Researcher: The target is bacterial ribose 5-phosphate isomerase B: MTTTRKGPRIILAADHGGVALKADLLRFLSGKGYAVRDLGTGTLAPVDYPDYGFAAAAAMRRGEAERAILICKSGIGMAIAANKARGVRAALVSTVPDAELSRRHNDANVLVLGANDISPRRARSIVGKWLATPFDGGRHRRRVEKIRRFEKSHWKE

The starting minibinder is: DDDGEFDLSPEGRRYIIRLWQRLYRQARRLRRRAAREGGDEEDIRELDEAMRKLRRNIRDLRRQ

A model of the two together, with the target as the first chain:
């Protein structure tokens, strides 16, 4: 059986500050064969970034995607919002090595980018590396499991 | 050599340039509306920044 799509299913979402970068990444990822779902926003009219972070997290919790890429101006607010959702491990990164590390050590399932500080070309490099890097497991799994247990016991009842 | 690994195809570049040009025109319309209607000064400044970034991004992509 031939493969009909590449890798994990991906959600893209951004507030108005990230729309241009999101469009570039959508084209890049689709051109590479990834299944990508764009949750918006699609215009420069102001929106509230938590709505998009929460929508992406909800879709992941329903099993509709294994990865999400979220974009706002600095990335900081989007990372804060996304990490409130149980099961999300959002990494705000601006470099290729940090994208790799977030996967190898932290099993990050959400990547957050700040459009103000990252050119489209660098964002493609970051995203490409992030998607290609497996989780290392081992002692890193034990540490991630502590986060999961904390969420189950203390967060979002 | 991974030169071009993260580049858009020629067709992708043209598509994104056209899309970014549409976003630029939208930003200009939103900015004009906000100016007419007494919109938030910070929102107007952010639209101006977005327009500058879009012009820069288009220029840079054309040179690739």

Modeller: All the structures and binding effects here come from computation, not measurement.

Researcher: What happens when the binder's phenylalanine 6 changes to leucine and leucine 23 to methionine?

Modeller: Phe6, in the opening loop, lies against the target's Phe28, Arg124, Ser125 and Gly128, with a backbone hydrogen bond to Arg124. Leu23, in the first helix, touches the target's Val19, Ala20 and Leu44. The variant ranks about level, so the start stays. Leu6 loses Phe28 and Gly128 but keeps the hydrogen bond, and Met23 loses Leu44. A new backbone bond between binder Asp3 and target Arg121 may compensate.

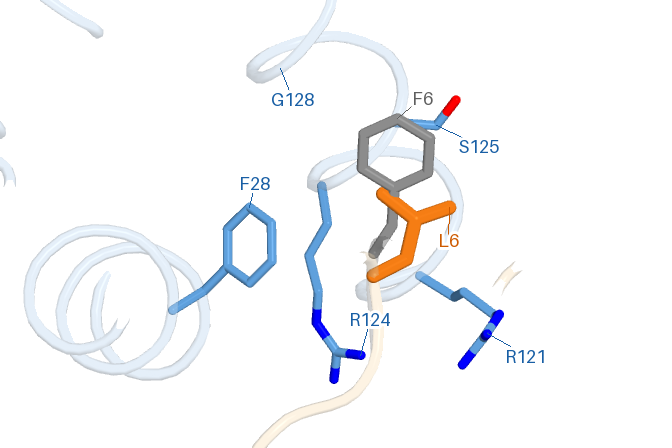
Phenylalanine 6 to leucine, with the old side chain gray, the new one orange, and target residues including Phe28 and Arg124 blue. The close-ups each come from a single predicted structure, whose polar contacts are dashed; only those that persist from model to model count as bonds in the text.

Researcher: And leucine 19 to methionine with glutamine 64 to leucine?

Modeller: Leu19 rests on the target's Ala23, while the terminal Gln64 grazes its Arg121 and Arg124. Predicted affinity falls. Neither replacement holds a steady contact; flexible methionine may settle less well on the small alanine.

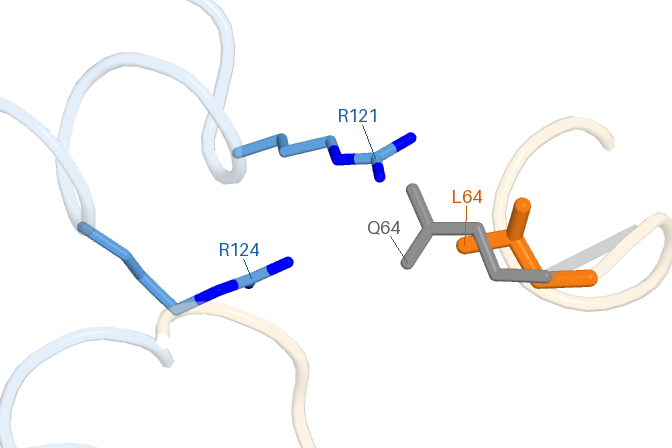
Glutamine 64 to leucine, with target Arg121 and Arg124.

Researcher: How about phenylalanine 6 to aspartate and glutamine 26 to glutamate?

Modeller: Phe6 has its contacts around the target's Phe28 and Arg124. Gln26, in the first helix, touches target Thr43 and hydrogen-bonds to the Leu44 backbone. The ranking is essentially unchanged, and neither substitution is kept. Glu26 preserves those contacts. Asp6 gives up Phe28 and Gly128 but hydrogen-bonds to Ser125, perhaps offsetting the lost ring.

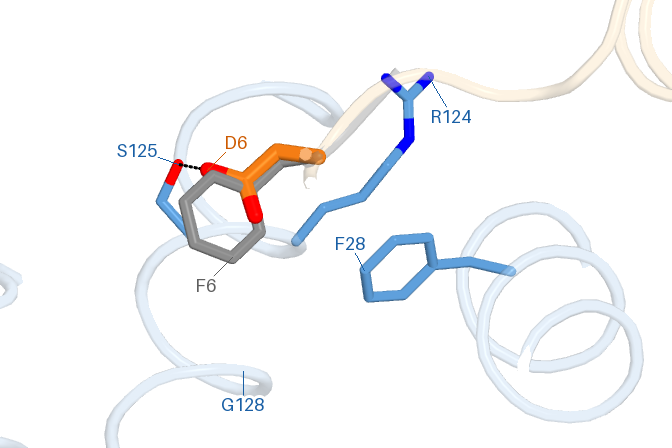
Phenylalanine 6 to aspartate, with target Phe28, Arg124 and Ser125.

Researcher: What about glutamine 26 to threonine with leucine 61 to valine?

Modeller: Gln26 reaches the target's Thr43 and Leu44, and Leu61, in the second helix, brushes its Arg124. This variant ranks lower. Both shorter residues lose touch with the target, and binder Leu23 leaves Leu44. Threonine probably cannot span the gap to that loop.

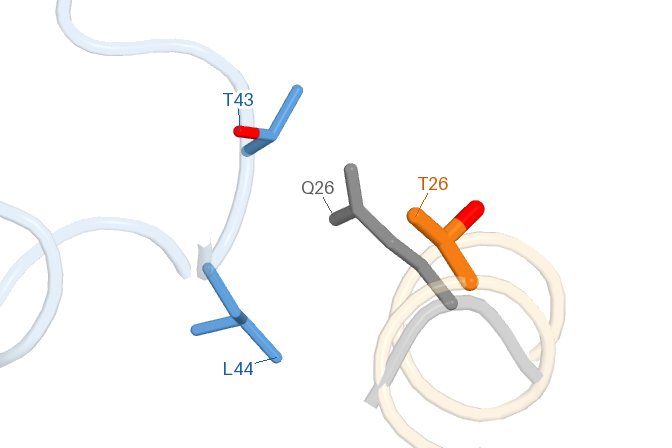
Glutamine 26 to threonine, with target Thr43 and Leu44.

Researcher: Suppose isoleucine 16 changes to valine and asparagine 57 to leucine?

Modeller: Ile16, in the first helix, meets the target's Ala23, Asp24 and Arg27; Asn57, in the second, meets its Pro120. Predicted affinity rises, making this the best design so far. Val16 retains Asp24 and Arg27, Leu57 stays on Pro120, and binder Lys53 moves its hydrogen bond from target Asn116 to the Ala115 backbone. Leucine plausibly suits the nonpolar proline ring, though either substitution could be responsible.

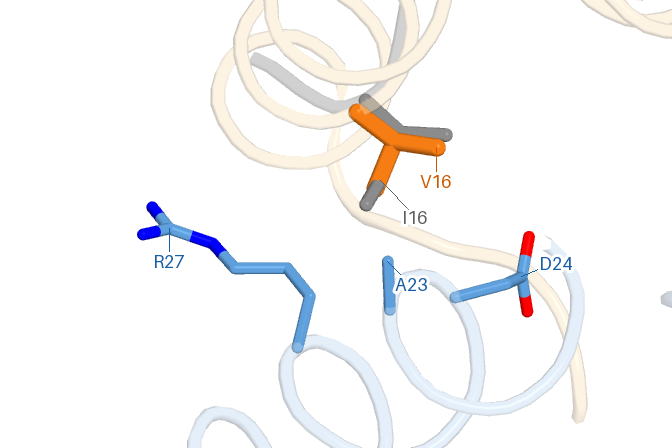
Isoleucine 16 to valine, with target Ala23, Asp24 and Arg27.

Researcher: From there, phenylalanine 6 to glutamate and leucine 54 to methionine?

Modeller: Phe6 still sits by the target's Phe28 and Arg124, and Leu54, in the second helix, skims its Ala20 and Leu44. The variant ranks far lower. Glu6 keeps Phe28, Ser125 and the backbone bond but no longer packs against Arg124 or Gly128, while Met54 settles on Ala20. Since aspartate was tolerated at position 6, charge alone is an unlikely explanation.

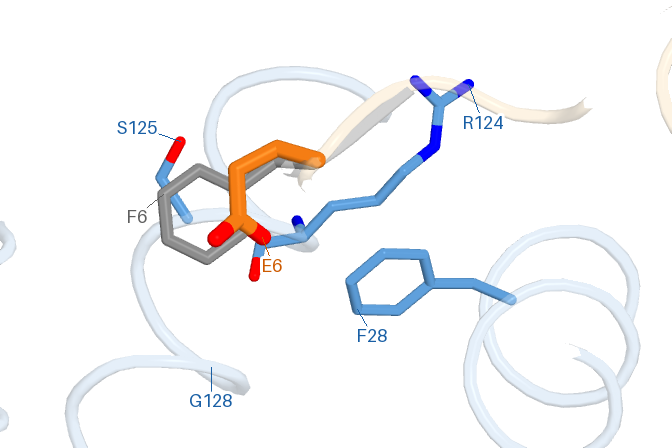
Phenylalanine 6 to glutamate, with target Phe28, Arg124 and Ser125.

Researcher: What do leucine 8 to glutamine and glutamate 11 to aspartate do?

Modeller: Leu8, in the opening loop, nestles against the target's Arg27, Phe28 and Arg124; Glu11 only grazes Arg27. Predicted affinity falls sharply, and the binder cannot be placed reliably. Polar glutamine probably suits the phenyl ring and nonpolar arginine stems poorly, although Asp11 may contribute.

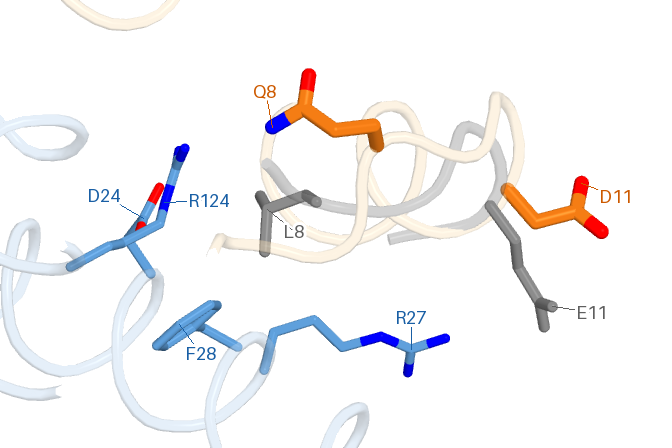
Leucine 8 to glutamine and glutamate 11 to aspartate, overlaid on the earlier pose, with target Arg27, Phe28 and Arg124.

Researcher: And tyrosine 15 to phenylalanine with aspartate 43 to asparagine?

Modeller: Tyr15, in the first helix, leans on the target's Arg27, and Asp43, in the second, lightly touches its Pro46. Predicted affinity holds steady, so neither substitution is retained. Both contacts persist, suggesting the tyrosine hydroxyl adds little.

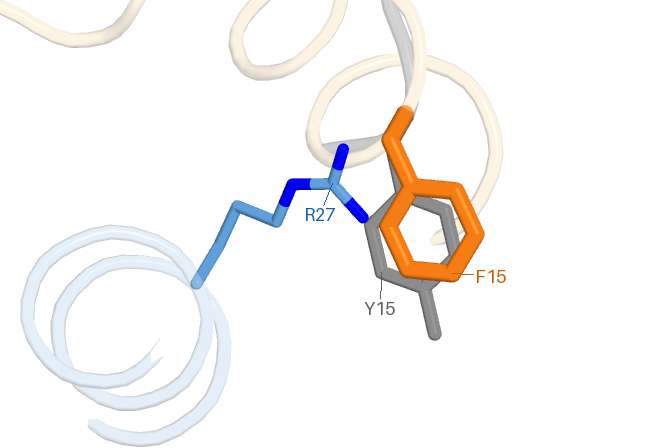
Tyrosine 15 to phenylalanine, with target Arg27.

Researcher: How do glycine 12 to aspartate and leucine 19 to isoleucine fare?

Modeller: Both are in the first helix, Gly12 just brushing the target's Arg27 and Leu19 covering its Ala23. The variant ranks higher and becomes the best design so far. Asp12 packs against Arg27 and forms a salt bridge with it, Ile19 keeps Ala23, and binder Leu23 gains target Thr43. The new charge pair is the likeliest reason, though it is not tested alone.

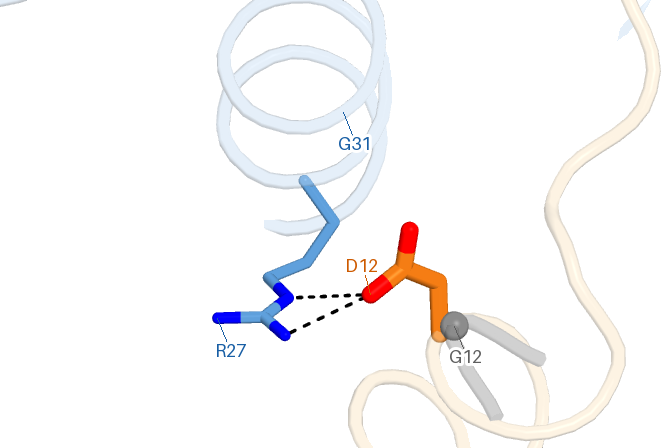
Glycine 12 to aspartate, with target Arg27 and Gly31.

Researcher: What about aspartate 7 to leucine, leucine 8 to valine and lysine 53 to methionine?

Modeller: Asp7 forms a salt bridge with the target's Arg121, Leu8 sits against its Arg27, Phe28 and Arg124, and Lys53 bonds to its Ala115 backbone. There is a steep fall in predicted affinity. All the replacements make only glancing contact. Leucine and methionine cannot supply those polar bonds, and valine is probably too short, but their shares cannot be separated.

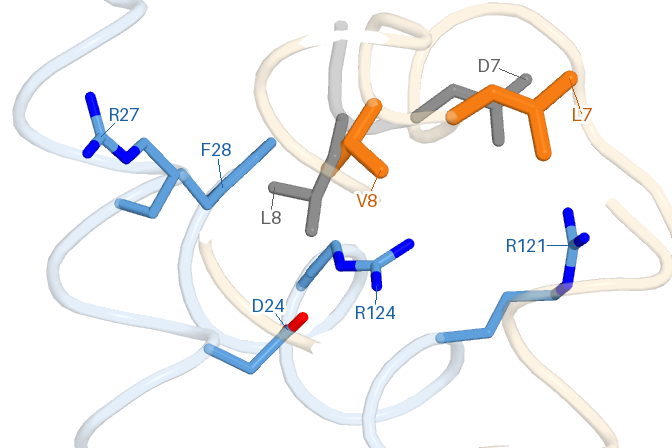
Leucine 8 to valine and aspartate 7 to leucine, with target Phe28, Arg121 and Arg124.

Researcher: And phenylalanine 6 to methionine with valine 16 to histidine?

Modeller: Phe6 touches the target's Phe28, Arg124 and Ser125, and Val16 its Asp24 and Arg27. This ranks much lower, with no dependable binding arrangement. Position 6 has tolerated leucine, so crowding by the larger, polar His16 is a reasonable suspicion.

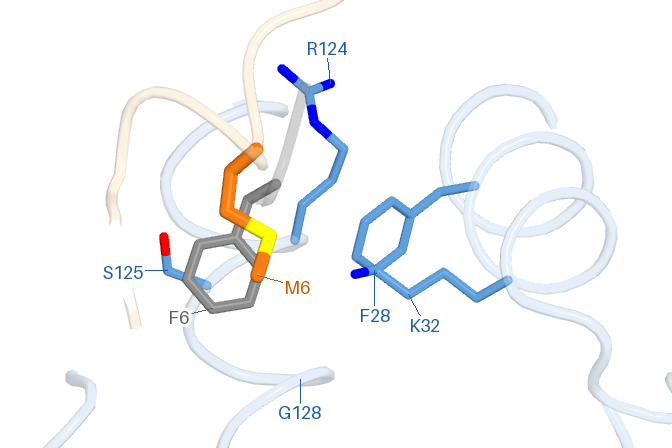
Phenylalanine 6 to methionine, with target Phe28, Arg124 and Ser125.

Researcher: What follows from leucine 8 to histidine and aspartate 12 to proline?

Modeller: Both contact the target's Arg27, Asp12 through its salt bridge, and Leu8 also meets Phe28 and Arg124. Predicted affinity falls heavily. The binder shifts: His8 has no stable contact, Pro12 scarcely reaches Arg27, and Glu5 and Phe6 lose their backbone bonds to target Lys32 and Arg124. Losing both the leucine and the charge pair probably loosens the loop, and proline may distort the helix.

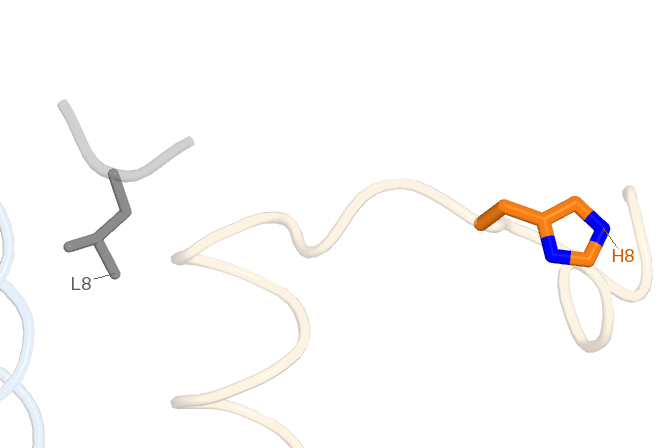
Leucine 8 to histidine, with the earlier binder overlaid on the variant's pose and no target residue near enough to draw.

Researcher: How about glutamine 26 to lysine, leucine 30 to phenylalanine and glutamate 46 to phenylalanine?

Modeller: Gln26 holds the target's Thr43 and Leu44, Leu30 skims its Leu44 and Ala45, and Glu46, in the second helix, pairs with its Lys73. The rank hardly moves, and the substitutions are left behind. Phe46 lies against the target's His16, Gly17, Leu44 and Lys73, but Lys26 and Phe30 make only faint contact. New packing may balance the lost polar bonds.

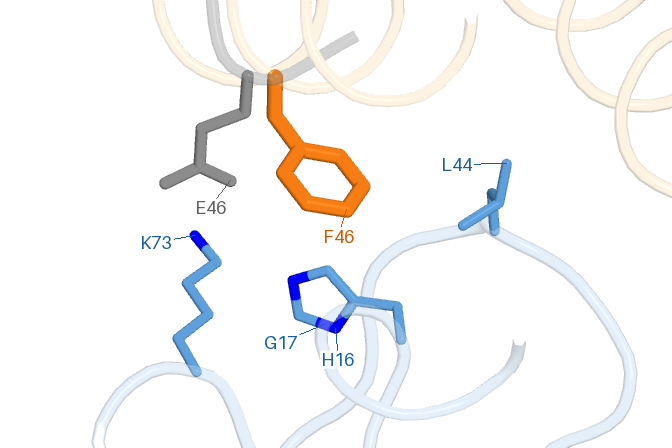
Glutamate 46 to phenylalanine, with target His16, Gly17, Leu44 and Lys73.

Researcher: And glutamate 5 to glutamine with leucine 8 to tyrosine?

Modeller: Glu5 has a backbone bond to the target's Lys32, and Leu8 occupies the patch formed by its Arg27, Phe28 and Arg124. Predicted affinity falls. Tyr8 hydrogen-bonds to target Asp24 and keeps Arg124 but leaves Arg27 and Phe28, while Gln5 and Phe6 lose their backbone bonds. The bulkier ring may displace the loop.

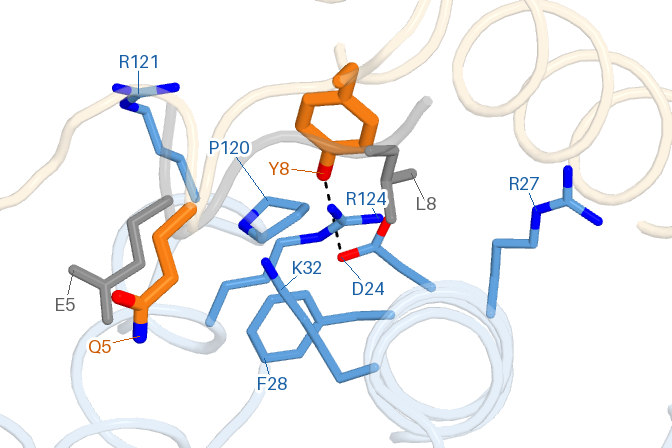
Leucine 8 to tyrosine and glutamate 5 to glutamine, with target Asp24, Phe28, Lys32 and Arg124.

Researcher: What about glutamine 26 to glutamate, aspartate 43 to arginine and leucine 47 to tyrosine?

Modeller: Gln26 contacts the target's Thr43 and Leu44; Asp43 and Leu47, in the second helix, have no steady partner there. The variant ranks higher, giving a new best design so far. Glu26 keeps the same contacts, Arg43 grazes target Pro46, Tyr47 stays clear, and binder Glu46 loses its salt bridge to Lys73. These contacts do not explain the gain.

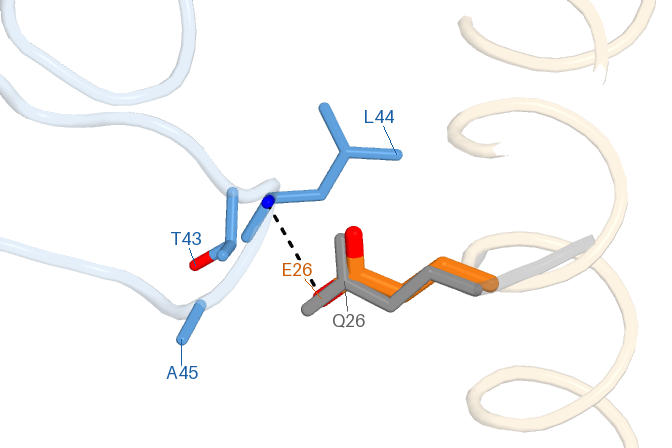
Glutamine 26 to glutamate, with target Thr43, Leu44 and Ala45.

Researcher: From that design, alanine 27 to leucine and lysine 53 to arginine?

Modeller: Ala27, in the first helix, brushes the target's Leu44, and Lys53 bonds to its Ala115 backbone. The result ranks lower. Leu27 packs on Leu44, but binder Glu26 loses Thr43, and Arg53 merely skims target Asn116. The lost hydrogen bond suggests that shape matters here as well as positive charge.

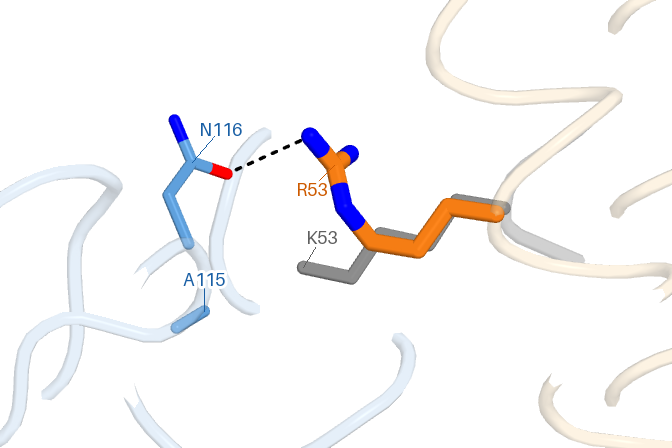
Lysine 53 to arginine, with target Ala115 and Asn116.

Researcher: And aspartate 1 to serine, leucine 30 to tyrosine and alanine 35 to valine?

Modeller: Only Leu30, in the first helix, steadily touches the target, at Leu44. Predicted affinity is much the same, so nothing carries forward. Tyr30 adds target Ala45, while Ser1 and Val35 make no lasting contact. This edge apparently accommodates a ring without rewarding it.

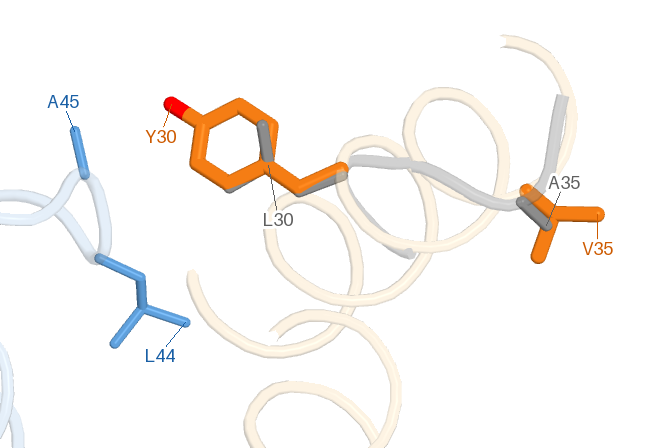
Leucine 30 to tyrosine and alanine 35 to valine, with target Leu44 and Ala45.

Researcher: What of valine 16 to alanine, lysine 53 to glutamine and leucine 57 to isoleucine?

Modeller: Val16 meets the target's Asp24 and Arg27, Lys53 its Ala115 backbone, and Leu57 its Pro120. Predicted affinity falls a long way, and no trustworthy pose emerges. Shrinking or reshaping these side chains may weaken both helices' hold, but no single cause can be isolated.

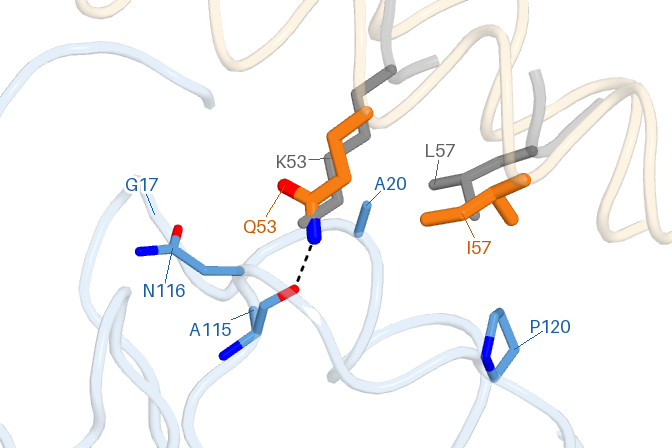
Lysine 53 to glutamine and leucine 57 to isoleucine, with target Ala115, Asn116 and Pro120.

Researcher: And tyrosine 15 to glutamate with arginine 63 to alanine?

Modeller: Tyr15 rests on the target's Arg27; Arg63, near the binder's end, has no steady contact. The variant ranks about equally and is not kept. Glu15 still touches Arg27, without a salt bridge, and Ala63 stays clear, so a ring seems optional at position 15.

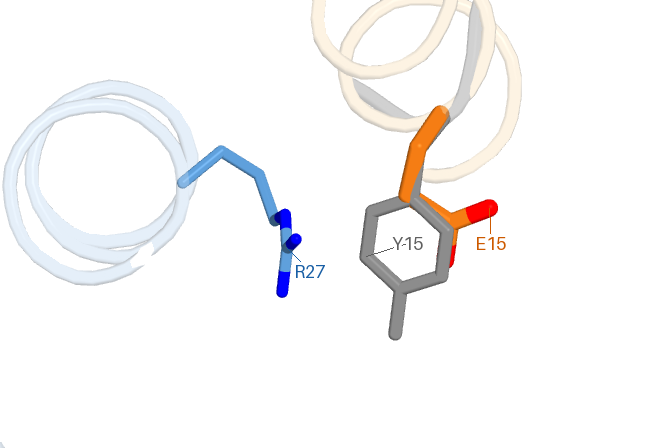
Tyrosine 15 to glutamate, with target Arg27.

Researcher: Which design is best overall?

Modeller: The one carrying Asp12, Val16, Ile19, Glu26, Arg43, Tyr47 and Leu57. It ranks far higher than the start, with a confidently predicted interface: DDDGEFDLSPEDRRYVIRIWQRLYREARRLRRRAAREGGDEERIREYDEAMRKLRRLIRDLRRQ

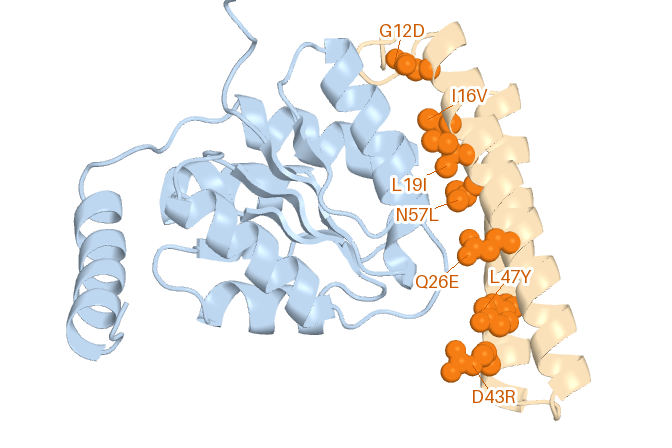
The final complex, with the target pale blue, the binder pale orange and side chains that differ from the start as orange spheres.

Researcher: What does this target want from a binder?

Modeller: The predictions favor leucine at binder position 8, against the target's Arg27, Phe28 and Arg124, with aspartates at 7 and 12 pairing with its Arg121 and Arg27. The first helix suits compact nonpolar residues at 16 and 19, and glutamine or glutamate at 26 to reach the target's Leu44 backbone. Binder Trp20, never varied, and Leu23 cover the surface around target Ala20. In the second helix, the predictions favor Lys53 for the target's Ala115 backbone and Leu57 for its Pro120.

Positions 15 and 30 look permissive, and position 6 sometimes does, with its backbone bond intact. They argue against replacing Leu8 or Lys53, putting histidine or alanine at 16, proline at 12 or threonine at 26. Since the substitutions always come in groups, each of these preferences remains an inference.